Side-chain variants of a minibinder against a phospholipid transport substrate-binding protein

The binder covers an arginine-rich surface where helices, strands and loops of the target meet, and where charged side chains lie among alanines and tyrosines. The target is a phospholipid transport system substrate-binding protein from Gammaproteobacteria, possibly a single domain of it, and the binder is a helical miniprotein of 75 residues. Nothing here is measured at the bench: structures and outcomes alike are computed predictions.

Target sequence: MKYIVNSVVALLLTVTTTFADAATDPKSMLQEVANNITNYLSENKDKVANDQSIALNLVKNELVPFIDQEALGRRVLAREWNNATADQQKIFVEKFVDLVIDTYAKGLAQYDGQTFEFEDTEYNKAKDAARVKSQMKQQKGEPVKIDYYLKKPKGMDEWRVVDVRIEGISMATSYRNQFAQQIKQEGLDSVIKKLANNEIELK

Starting binder sequence: GSEEFEDELVEFALNYYEKRIDETGDWLLILRAEEIYQAAYDFIDILKAQYEKGEVTLEEGLALVVEHVDEKIAQ

Computed backbone of the complex, before any changes:
């Protein structure tokens, strides 16, 4: 479970920055990102194995532009967002995304020929929200189901991922529960300071 | 204490909402999460005040917050 979740989430949260490819269809956007990343990993196994910064840069360049970082941070910090200062909110968003990047880059280092199949995009009536169902197929074991939830932020014609559900489990909710538990134990200020100092590890 | 009461109700309400998403298959409820969470927080503030006065127990509060979340989903 741990290896599968890390590998799958890392691979499937990386999205290309090519605006022409991403403007109109989330399925096509996600498929292209998955292909770009898996092709790079397949062609550069030795480089990636010998230099973890390559995986980090791949996640930063291919994934982060397609995440609504503030919306994700608000969902994860939940009620405590309202107790945080503007500076604390900024630190949380920035450092939480850094943690996600680091976690998923480690998953990319475990790439072992997995393939990804995406279903047709499902839209809401207004066509400003979408779901793309998918699965990661492995050489051994059952496919892992991964569903992407996307929005067009108001006034934008670009899709952003706002949540991913792996085997039905929301990653935003999982992170929210981890931070809520830690804040309960040691307080918001302490957790923010630890985040700022890179002293927190997500599970 | 009243802070433990509040924390437990918040955790329960938010997890309940996720369960409702799974049960109904209505993925559009993910887009309403912030709205529903805020409605739960506002209601829990009311229940916390009642708990401090001895007017509601934890068990009653948990049942009431579920009902409130379901009412908001239906709107």
């Amino acid at each position: 479970m741990k290896y599968i979740v890390n590998s799958v989430v890392a691979l499937l949260l990386t999205v290309t920055t090519t605006f022409a490819d991403a403007a109109t269809d989330p399925k096509s956007m996600l498929q292209e990102v998955a292909n770009n990343i898996t092709n790079y990993l397949s062609e550069n196994k030795d480089k990636v194995a010998n230099d973890q910064s390559i995986a980090l840069n791949l996640v930063k360049n291919e994934l982060v532009p397609f995440i609504d970082q503030e919306a994700l941070g608000r969902r994860v910090l939940a009620r405590e967002w309202n107790n945080a200062t503007a500076d604390q909110q900024k630190i949380f968003v920035e450092k939480f995304v850094d943690l996600v990047i680091d976690t998923y880059a480690k998953g990319l280092a475990q790439y072992d020929g997995q393939t990804f199949e995406f279903e047709d995009t499902e839209y809401n009536k207004a066509k400003d929200a979408a779901r793309v169902k998918s699965q990661m197929k492995q050489q051994k074991g059952e496919p892992v189901k991964i569903d992407y939830y996307l929005k067009k932020p108001k006034g934008m014609d670009e899709w952003r991922v706002v949540d991913v559900r792996i085997e039905g489990i929301s990653m935003a909710t999982s992170y929210r529960n981890q931070f809520a538990q830690q804040i309960k134990q040691e307080g918001l200020d302490s957790v923010i300071k630890k985040l700022a100092n890179n002293e927190i590890e997500l599970k | 204490g009243s802070e433990e009461f509040e924390d437990e109700l918040v955790e329960f309400a938010l997890n309940y909402y996720e369960k409702r998403i799974d049960e109904t298959g209505d993925w559009l409820l993910i887009l309403r999460a912030e709205e529903i969470y805020q409605a739960a927080y506002d209601f829990i503030d009311i229940l916390k005040a009642q708990y401090e006065k001895g007017e509601v127990t934890l068990e009653e509060g948990l049942a009431l917050v579920v009902e409130h979340v379901d009412e908001k989903i239906a709107q």

In the starting model, helix 1 of the binder lies against target Arg79, Arg165, Thr173 and Arg176. Helix 2 begins at the target's Glu122 to Asn124 loop and the strands bearing Ala129 and Tyr149, then runs past Arg74 and Arg75 to Arg79. Each round makes one swap in the current lead, the best design up to that point, and is judged against it. The starting design is the first lead, and swaps always refer to binder residues.

1. Trp27Glu replaces a tryptophan early in helix 2 that rests against target Glu122, Tyr123, Ala129, Ala130, Arg131 and Tyr149. The variant is predicted to bind far worse and is set aside. It can no longer be placed on the target with confidence, so no new contacts can be described. Glutamate probably cannot stand in for the broad, flat indole ring, and it may also bring a negative charge close to target Glu122.

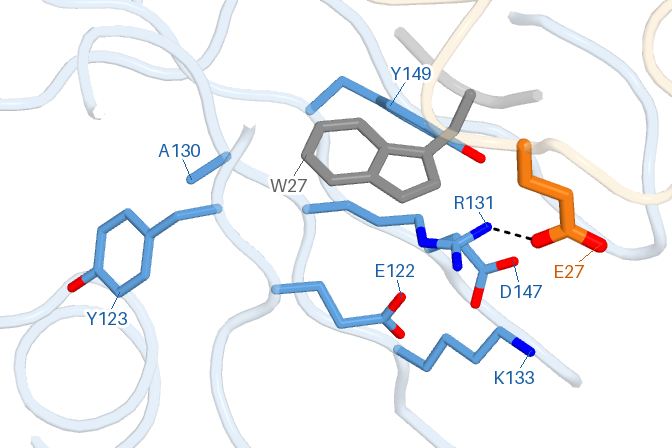
Trp27Glu near target Glu122, Tyr123, Arg131 and Tyr149, with the old side chain in gray, the new one in orange and target residues in blue. In every panel, a dashed line is a polar contact in that particular model; the discussion ignores those that don't recur across predictions.

2. Leu14Ile alters a helix 1 residue that leans on target Arg176. Predicted binding is about the same, and the current lead is retained. Isoleucine meets the same arginine, which suggests that this contact accepts either branching pattern in a nonpolar side chain of this size.

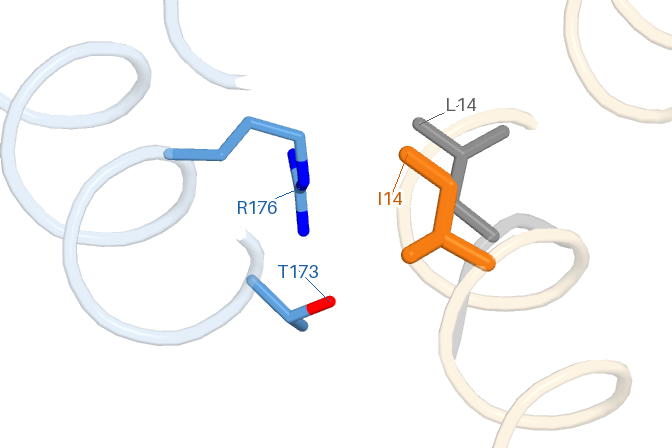
Leu14Ile beside target Thr173 and Arg176.

3. Trp27Ser puts a small, neutral residue in place of the ring that spans the target's Glu122 loop and neighbouring strands. This design comes out far behind in the prediction, and tryptophan stays. The model finds no reliable arrangement for the complex. Since serine carries no charge, repulsion alone is unlikely to explain round 1; what the two swaps share is the loss of a large packing surface.

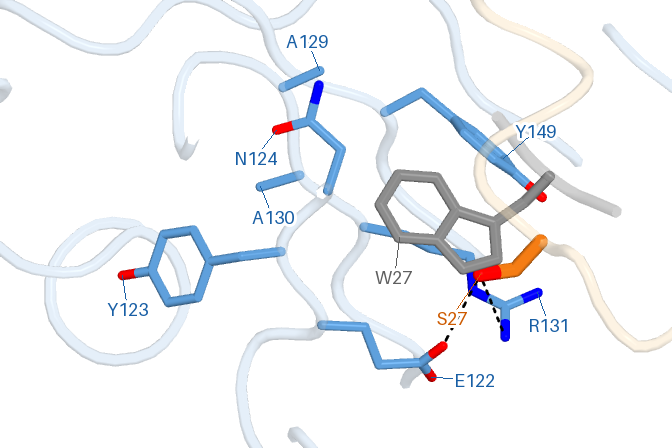
Trp27Ser with target Tyr123, Asn124, Ala129, Arg131 and Tyr149.

4. Asp45Tyr exchanges a helix 2 aspartate that forms a salt bridge with target Arg79. The swap is predicted to be harmless, though without benefit, and is not carried forward. The tyrosine makes no lasting contact with the target, while binder Gln38 gains a hydrogen bond to target Asn82. Either that bond offsets the loss, or the salt bridge contributes little, as is common for ion pairs exposed to water.

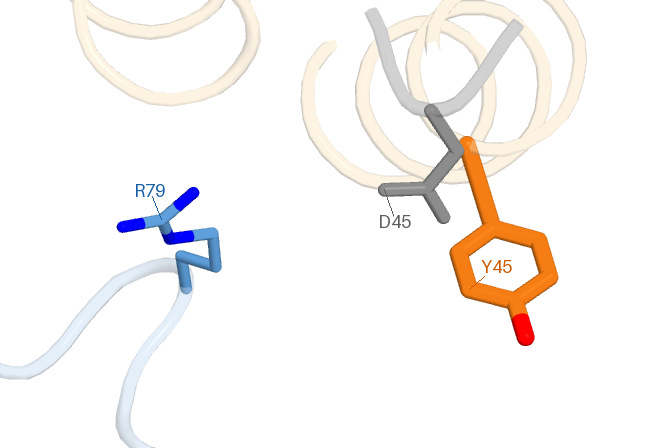
Asp45Tyr next to target Arg79.

5. Trp27Tyr places a different aromatic residue where the indole lies against target Tyr123, Arg131, Tyr149 and their neighbours. The variant is predicted to bind worse, so the current lead stands. The setback is smaller than with glutamate or serine, but the binder's placement is again uncertain. A reasonable inference is that a single ring supplies only part of the surface that tryptophan's fused rings offer.

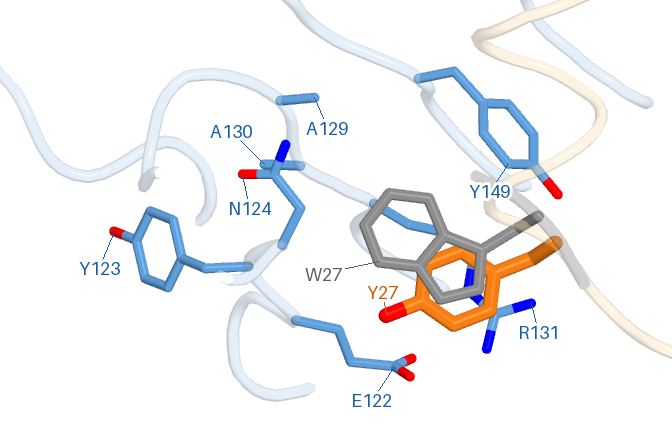
Trp27Tyr among target Glu122, Tyr123, Ala130, Arg131 and Tyr149.

6. Tyr41Phe removes the hydroxyl from a helix 2 tyrosine that lies against target Arg79 and hydrogen-bonds to its backbone. The design comes out far ahead in the prediction and becomes the current lead. Phenylalanine gives up the hydrogen bond but keeps the contact with Arg79 and also meets target Ala78. A hydroxyl must shed water to enter an interface, and its hydrogen bond may not repay that cost here. The wholly nonpolar ring probably settles more easily against the alanine and the hydrocarbon part of the arginine.

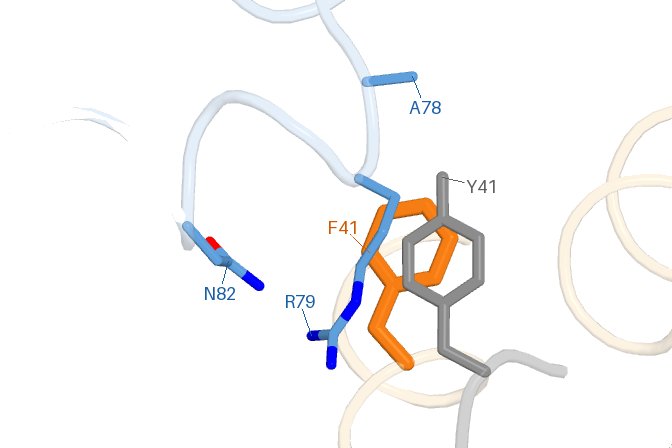
Tyr41Phe with target Ala78, Arg79 and Asn82.

7. Ile30Glu, made in the design now carrying Phe41, changes a helix 2 residue that touches target Tyr149, Asp163 and Arg165 and hydrogen-bonds through its backbone to Arg75. The two designs finish about level in the prediction, and isoleucine is kept. Glutamate stays against Tyr149 and Arg165 and forms a salt bridge with the latter, but it sits near the like charge of Asp163 and lacks the backbone bond. Binder Tyr37 gains contact with target Arg75 and Ala78, while binder Trp27 parts from Tyr149. These gains and losses plausibly cancel.

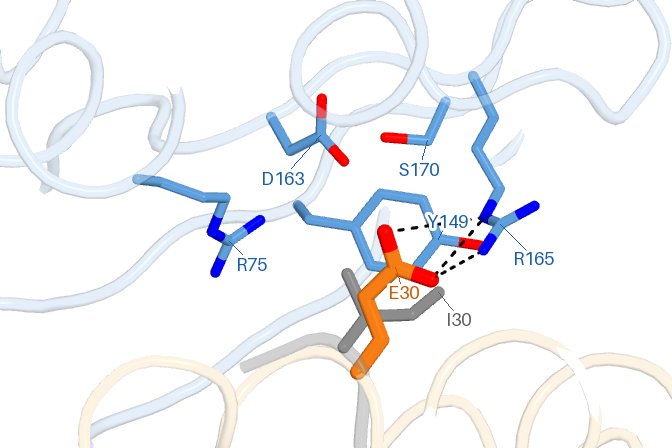
Ile30Glu amid target Arg75, Tyr149, Asp163 and Arg165.

8. Leu31Ser acts on the next residue of helix 2, which is in contact with Ala129, Tyr149 and Lys151 on the target's strands. This swap is predicted to be harmful and is dropped. Serine still reaches Lys151 but no longer meets Ala129 or Tyr149. A short polar side chain probably leaves this nonpolar patch poorly covered.

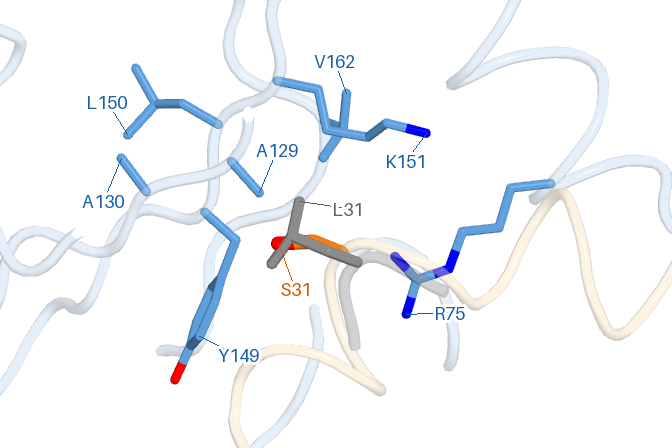
Leu31Ser facing target Ala129, Tyr149 and Lys151.

9. Leu31Phe sets an aromatic ring where leucine meets target Ala129, Tyr149 and Lys151. The prediction is essentially unchanged, as is the current lead. Phenylalanine preserves those contacts and extends to target Leu150 and Val162, and binder Asn15 gains a hydrogen bond to target Arg176. The site appears to have room for a larger nonpolar group, but the contacts do not explain why the added reach brings no advantage.

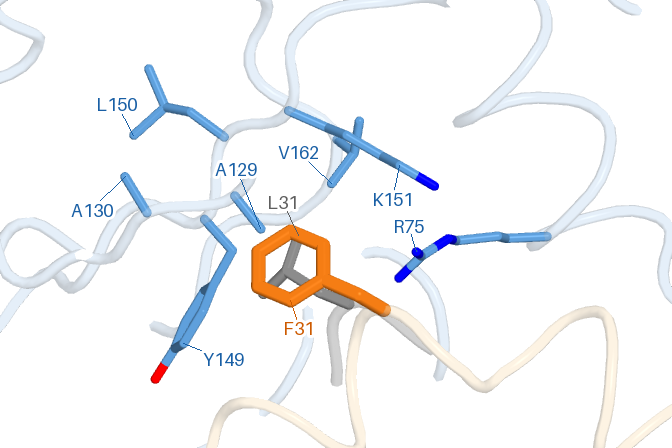
Leu31Phe with target Ala129, Tyr149, Leu150, Lys151 and Val162.

10. Phe41His substitutes an imidazole for the phenyl ring that rests on target Ala78 and Arg79. The variant is predicted to bind far worse, and Phe41 remains. Histidine touches Arg79 and hydrogen-bonds to it, but loses Ala78. Tyrosine behaves similarly: both polar rings make a hydrogen bond, and both trail phenylalanine. Nonpolar packing that includes Ala78 therefore seems to matter more here than hydrogen bonding.

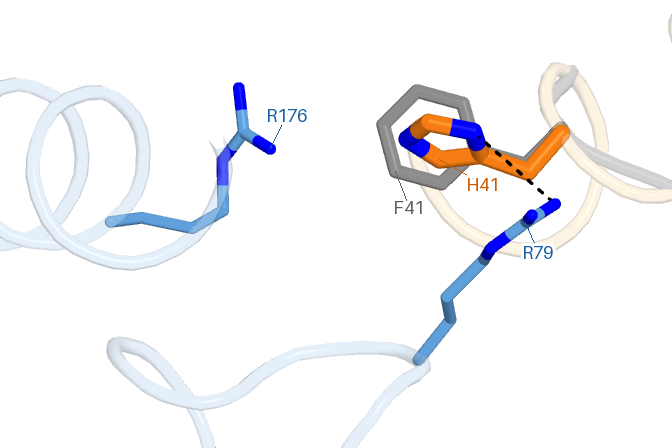
Phe41His near target Arg79 and Arg176, with the old binder superimposed on the new pose.

11. Glu34Asp shortens a helix 2 side chain that lies along target Arg75 and forms a salt bridge with it. The change is predicted to be harmless, with no gain to displace the current lead. Aspartate holds the salt bridge without the accompanying packing, so the extra methylene of glutamate appears dispensable. Because both residues are acidic, the round does not test the value of the charge itself.

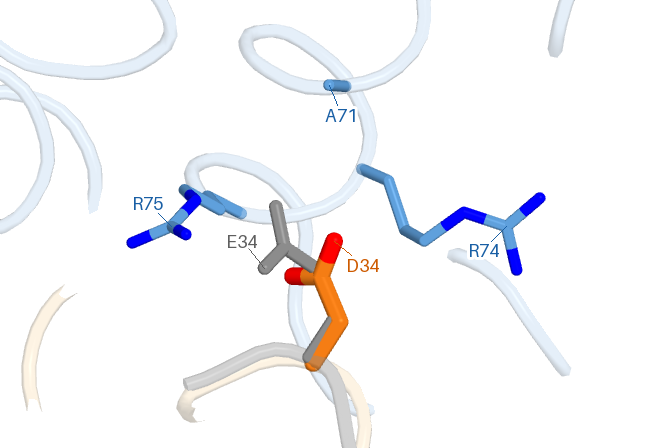
Glu34Asp alongside target Ala71, Arg74 and Arg75.

12. Ile30Tyr introduces a phenol ring where isoleucine sits against target Tyr149, Asp163 and Arg165, its backbone bonded to Arg75. In the prediction the variant comes out far behind, and it is discarded. Tyrosine keeps the backbone bond and the contacts with Tyr149 and Arg165, but not that with Asp163. Meanwhile, binder Glu18 trades its salt bridge with target Arg165 for one with Arg176. The bulky, rigid ring may crowd Arg165 and disturb the interactions around it.

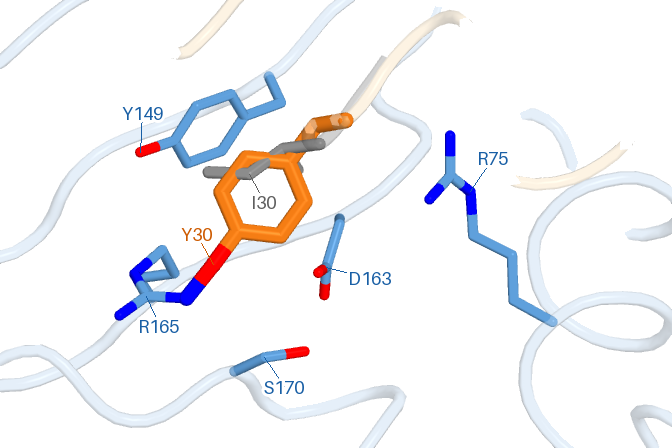
Ile30Tyr with target Arg75, Tyr149, Asp163 and Arg165.

13. Leu28Glu places a charge on a helix 2 position that touches Asn124 in the target's loop. The swap is predicted to be harmful, and leucine is retained. Glutamate still meets Asn124, which binder Trp27 now touches as well, so the contacts offer no clear explanation. One possibility is the cost of partly burying a carboxylate that has no charged partner.

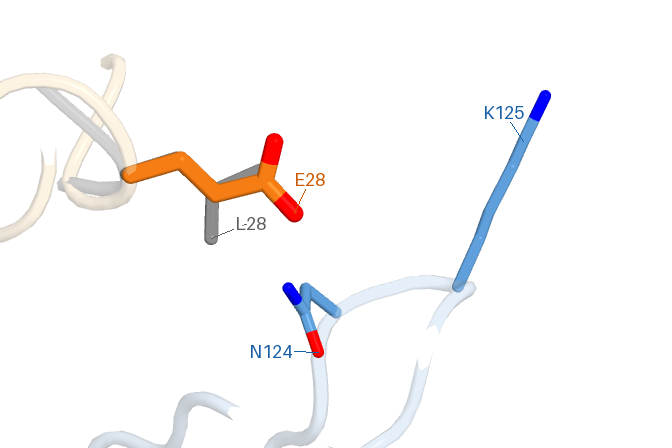
Leu28Glu beside target Asn124 and Lys125.

14. Ile30Gln brings a neutral amide to the place where isoleucine contacts target Tyr149, Asp163 and Arg165. The variant is predicted to bind about as well as the current lead and does not replace it. Glutamine maintains the backbone bond to target Arg75, lies against Tyr149 and Arg165, and hydrogen-bonds to Asp163 and Arg165. Binder Ala33 and Tyr37 also come to touch target Arg75 and Ala78, respectively. Taken with rounds 7 and 12, this suggests that position 30 is more sensitive to bulk and shape than to polarity.

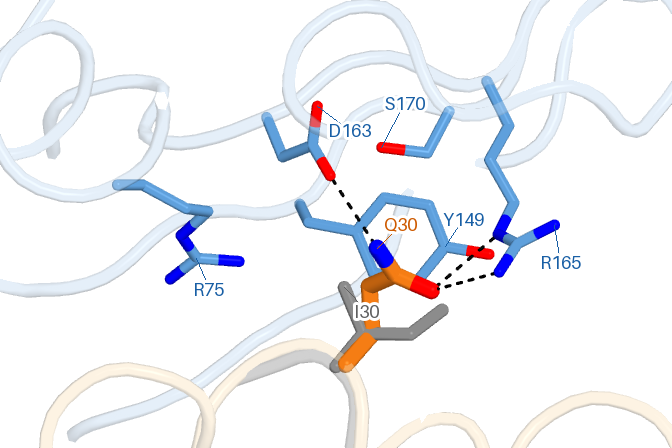
Ile30Gln among target Arg75, Tyr149, Asp163 and Arg165.

15. Leu31Val puts a shorter, beta-branched residue in place of the leucine lying on target Ala129, Tyr149 and Lys151. This swap is predicted to be helpful, and the variant becomes the current lead. Valine holds on to Ala129 and Tyr149, releases Lys151 and gains a backbone hydrogen bond to target Arg75. Binder Glu34 now forms a salt bridge with Lys151, while the one between binder Asp22 and target Arg165 is lost. Valine may preserve the nonpolar cover that serine lacks while leaving room for the new polar interactions.

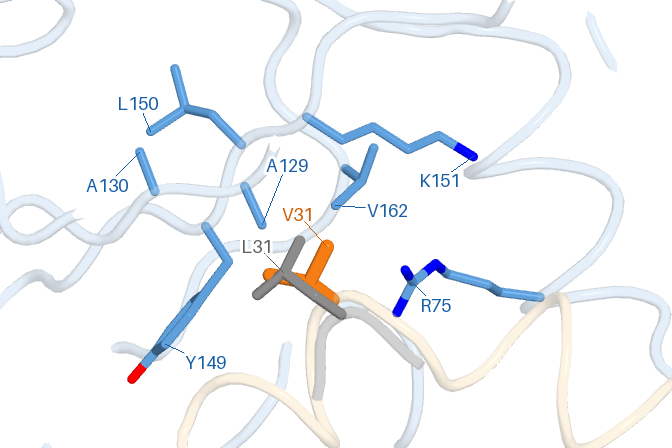
Leu31Val with target Arg75, Ala129, Tyr149 and Lys151.

16. Tyr37His, made in the design carrying Val31 and Phe41, replaces a helix 2 tyrosine that hydrogen-bonds to target Arg176. Neither design comes out clearly ahead in the prediction, so tyrosine stays. Histidine has no persistent partner on the target, which implies that the original hydrogen bond adds little.

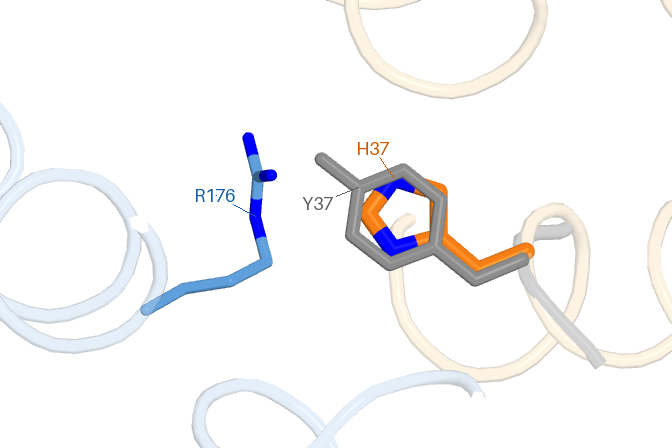
Tyr37His near target Arg176.

17. Val66Arg changes a helix 3 residue that has no regular contact with the target. Predicted binding is much the same, and the swap is not adopted. Arginine likewise stays clear of the target, probably because the position is too far from the interface for its size or charge to matter.

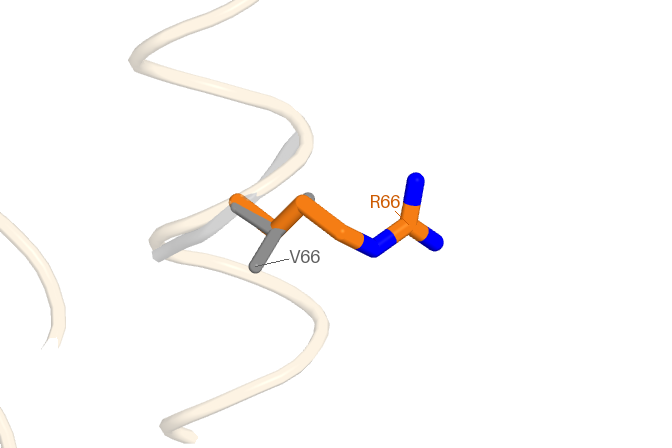
Val66Arg, with no target residue near enough to be drawn.

The best design overall is the one from round 15, which carries Tyr41Phe and Leu31Val. It is predicted to bind far better than the starting design, and its interface is modelled with confidence.

Final binder sequence: GSEEFEDELVEFALNYYEKRIDETGDWLLIVRAEEIYQAAFDFIDILKAQYEKGEVTLEEGLALVVEHVDEKIAQ

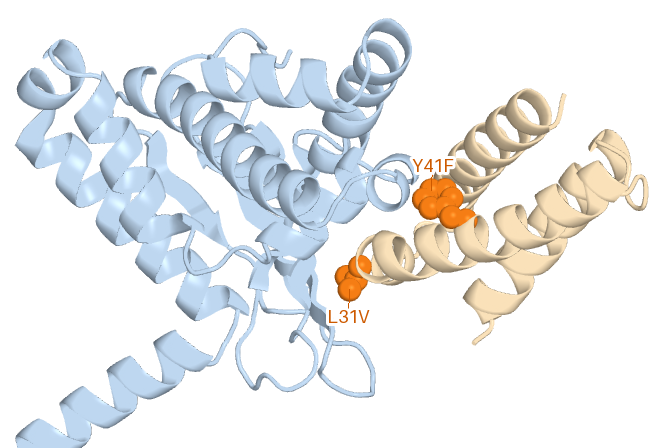
The whole final complex, with the target in pale blue, the binder in pale orange and the side chains changed by Leu31Val and Tyr41Phe as orange spheres.

Against this target, the predictions favor a binder whose helix 2 presents well-fitted nonpolar side chains, despite the many charges on the opposing surface. Binder position 27 calls for tryptophan across the loop and strands around target Tyr123, Arg131 and Tyr149, and even tyrosine falls short. Position 41 does best with phenylalanine against target Ala78 and Arg79. Position 31 needs a nonpolar residue over target Ala129 and Tyr149, with valine ahead of leucine and phenylalanine. Leucine is preferred to glutamate at position 28, whereas position 30 accepts isoleucine, glutamine or glutamate.

The predictions are indifferent to the swaps tried at binder positions 14, 34, 37, 45 and 66, and an added hydrogen bond or salt bridge is no assurance of a gain. They argue against a smaller residue at 27, a polar ring at 41, a small polar residue at 31, an acidic residue at 28 and a bulky aromatic ring at 30.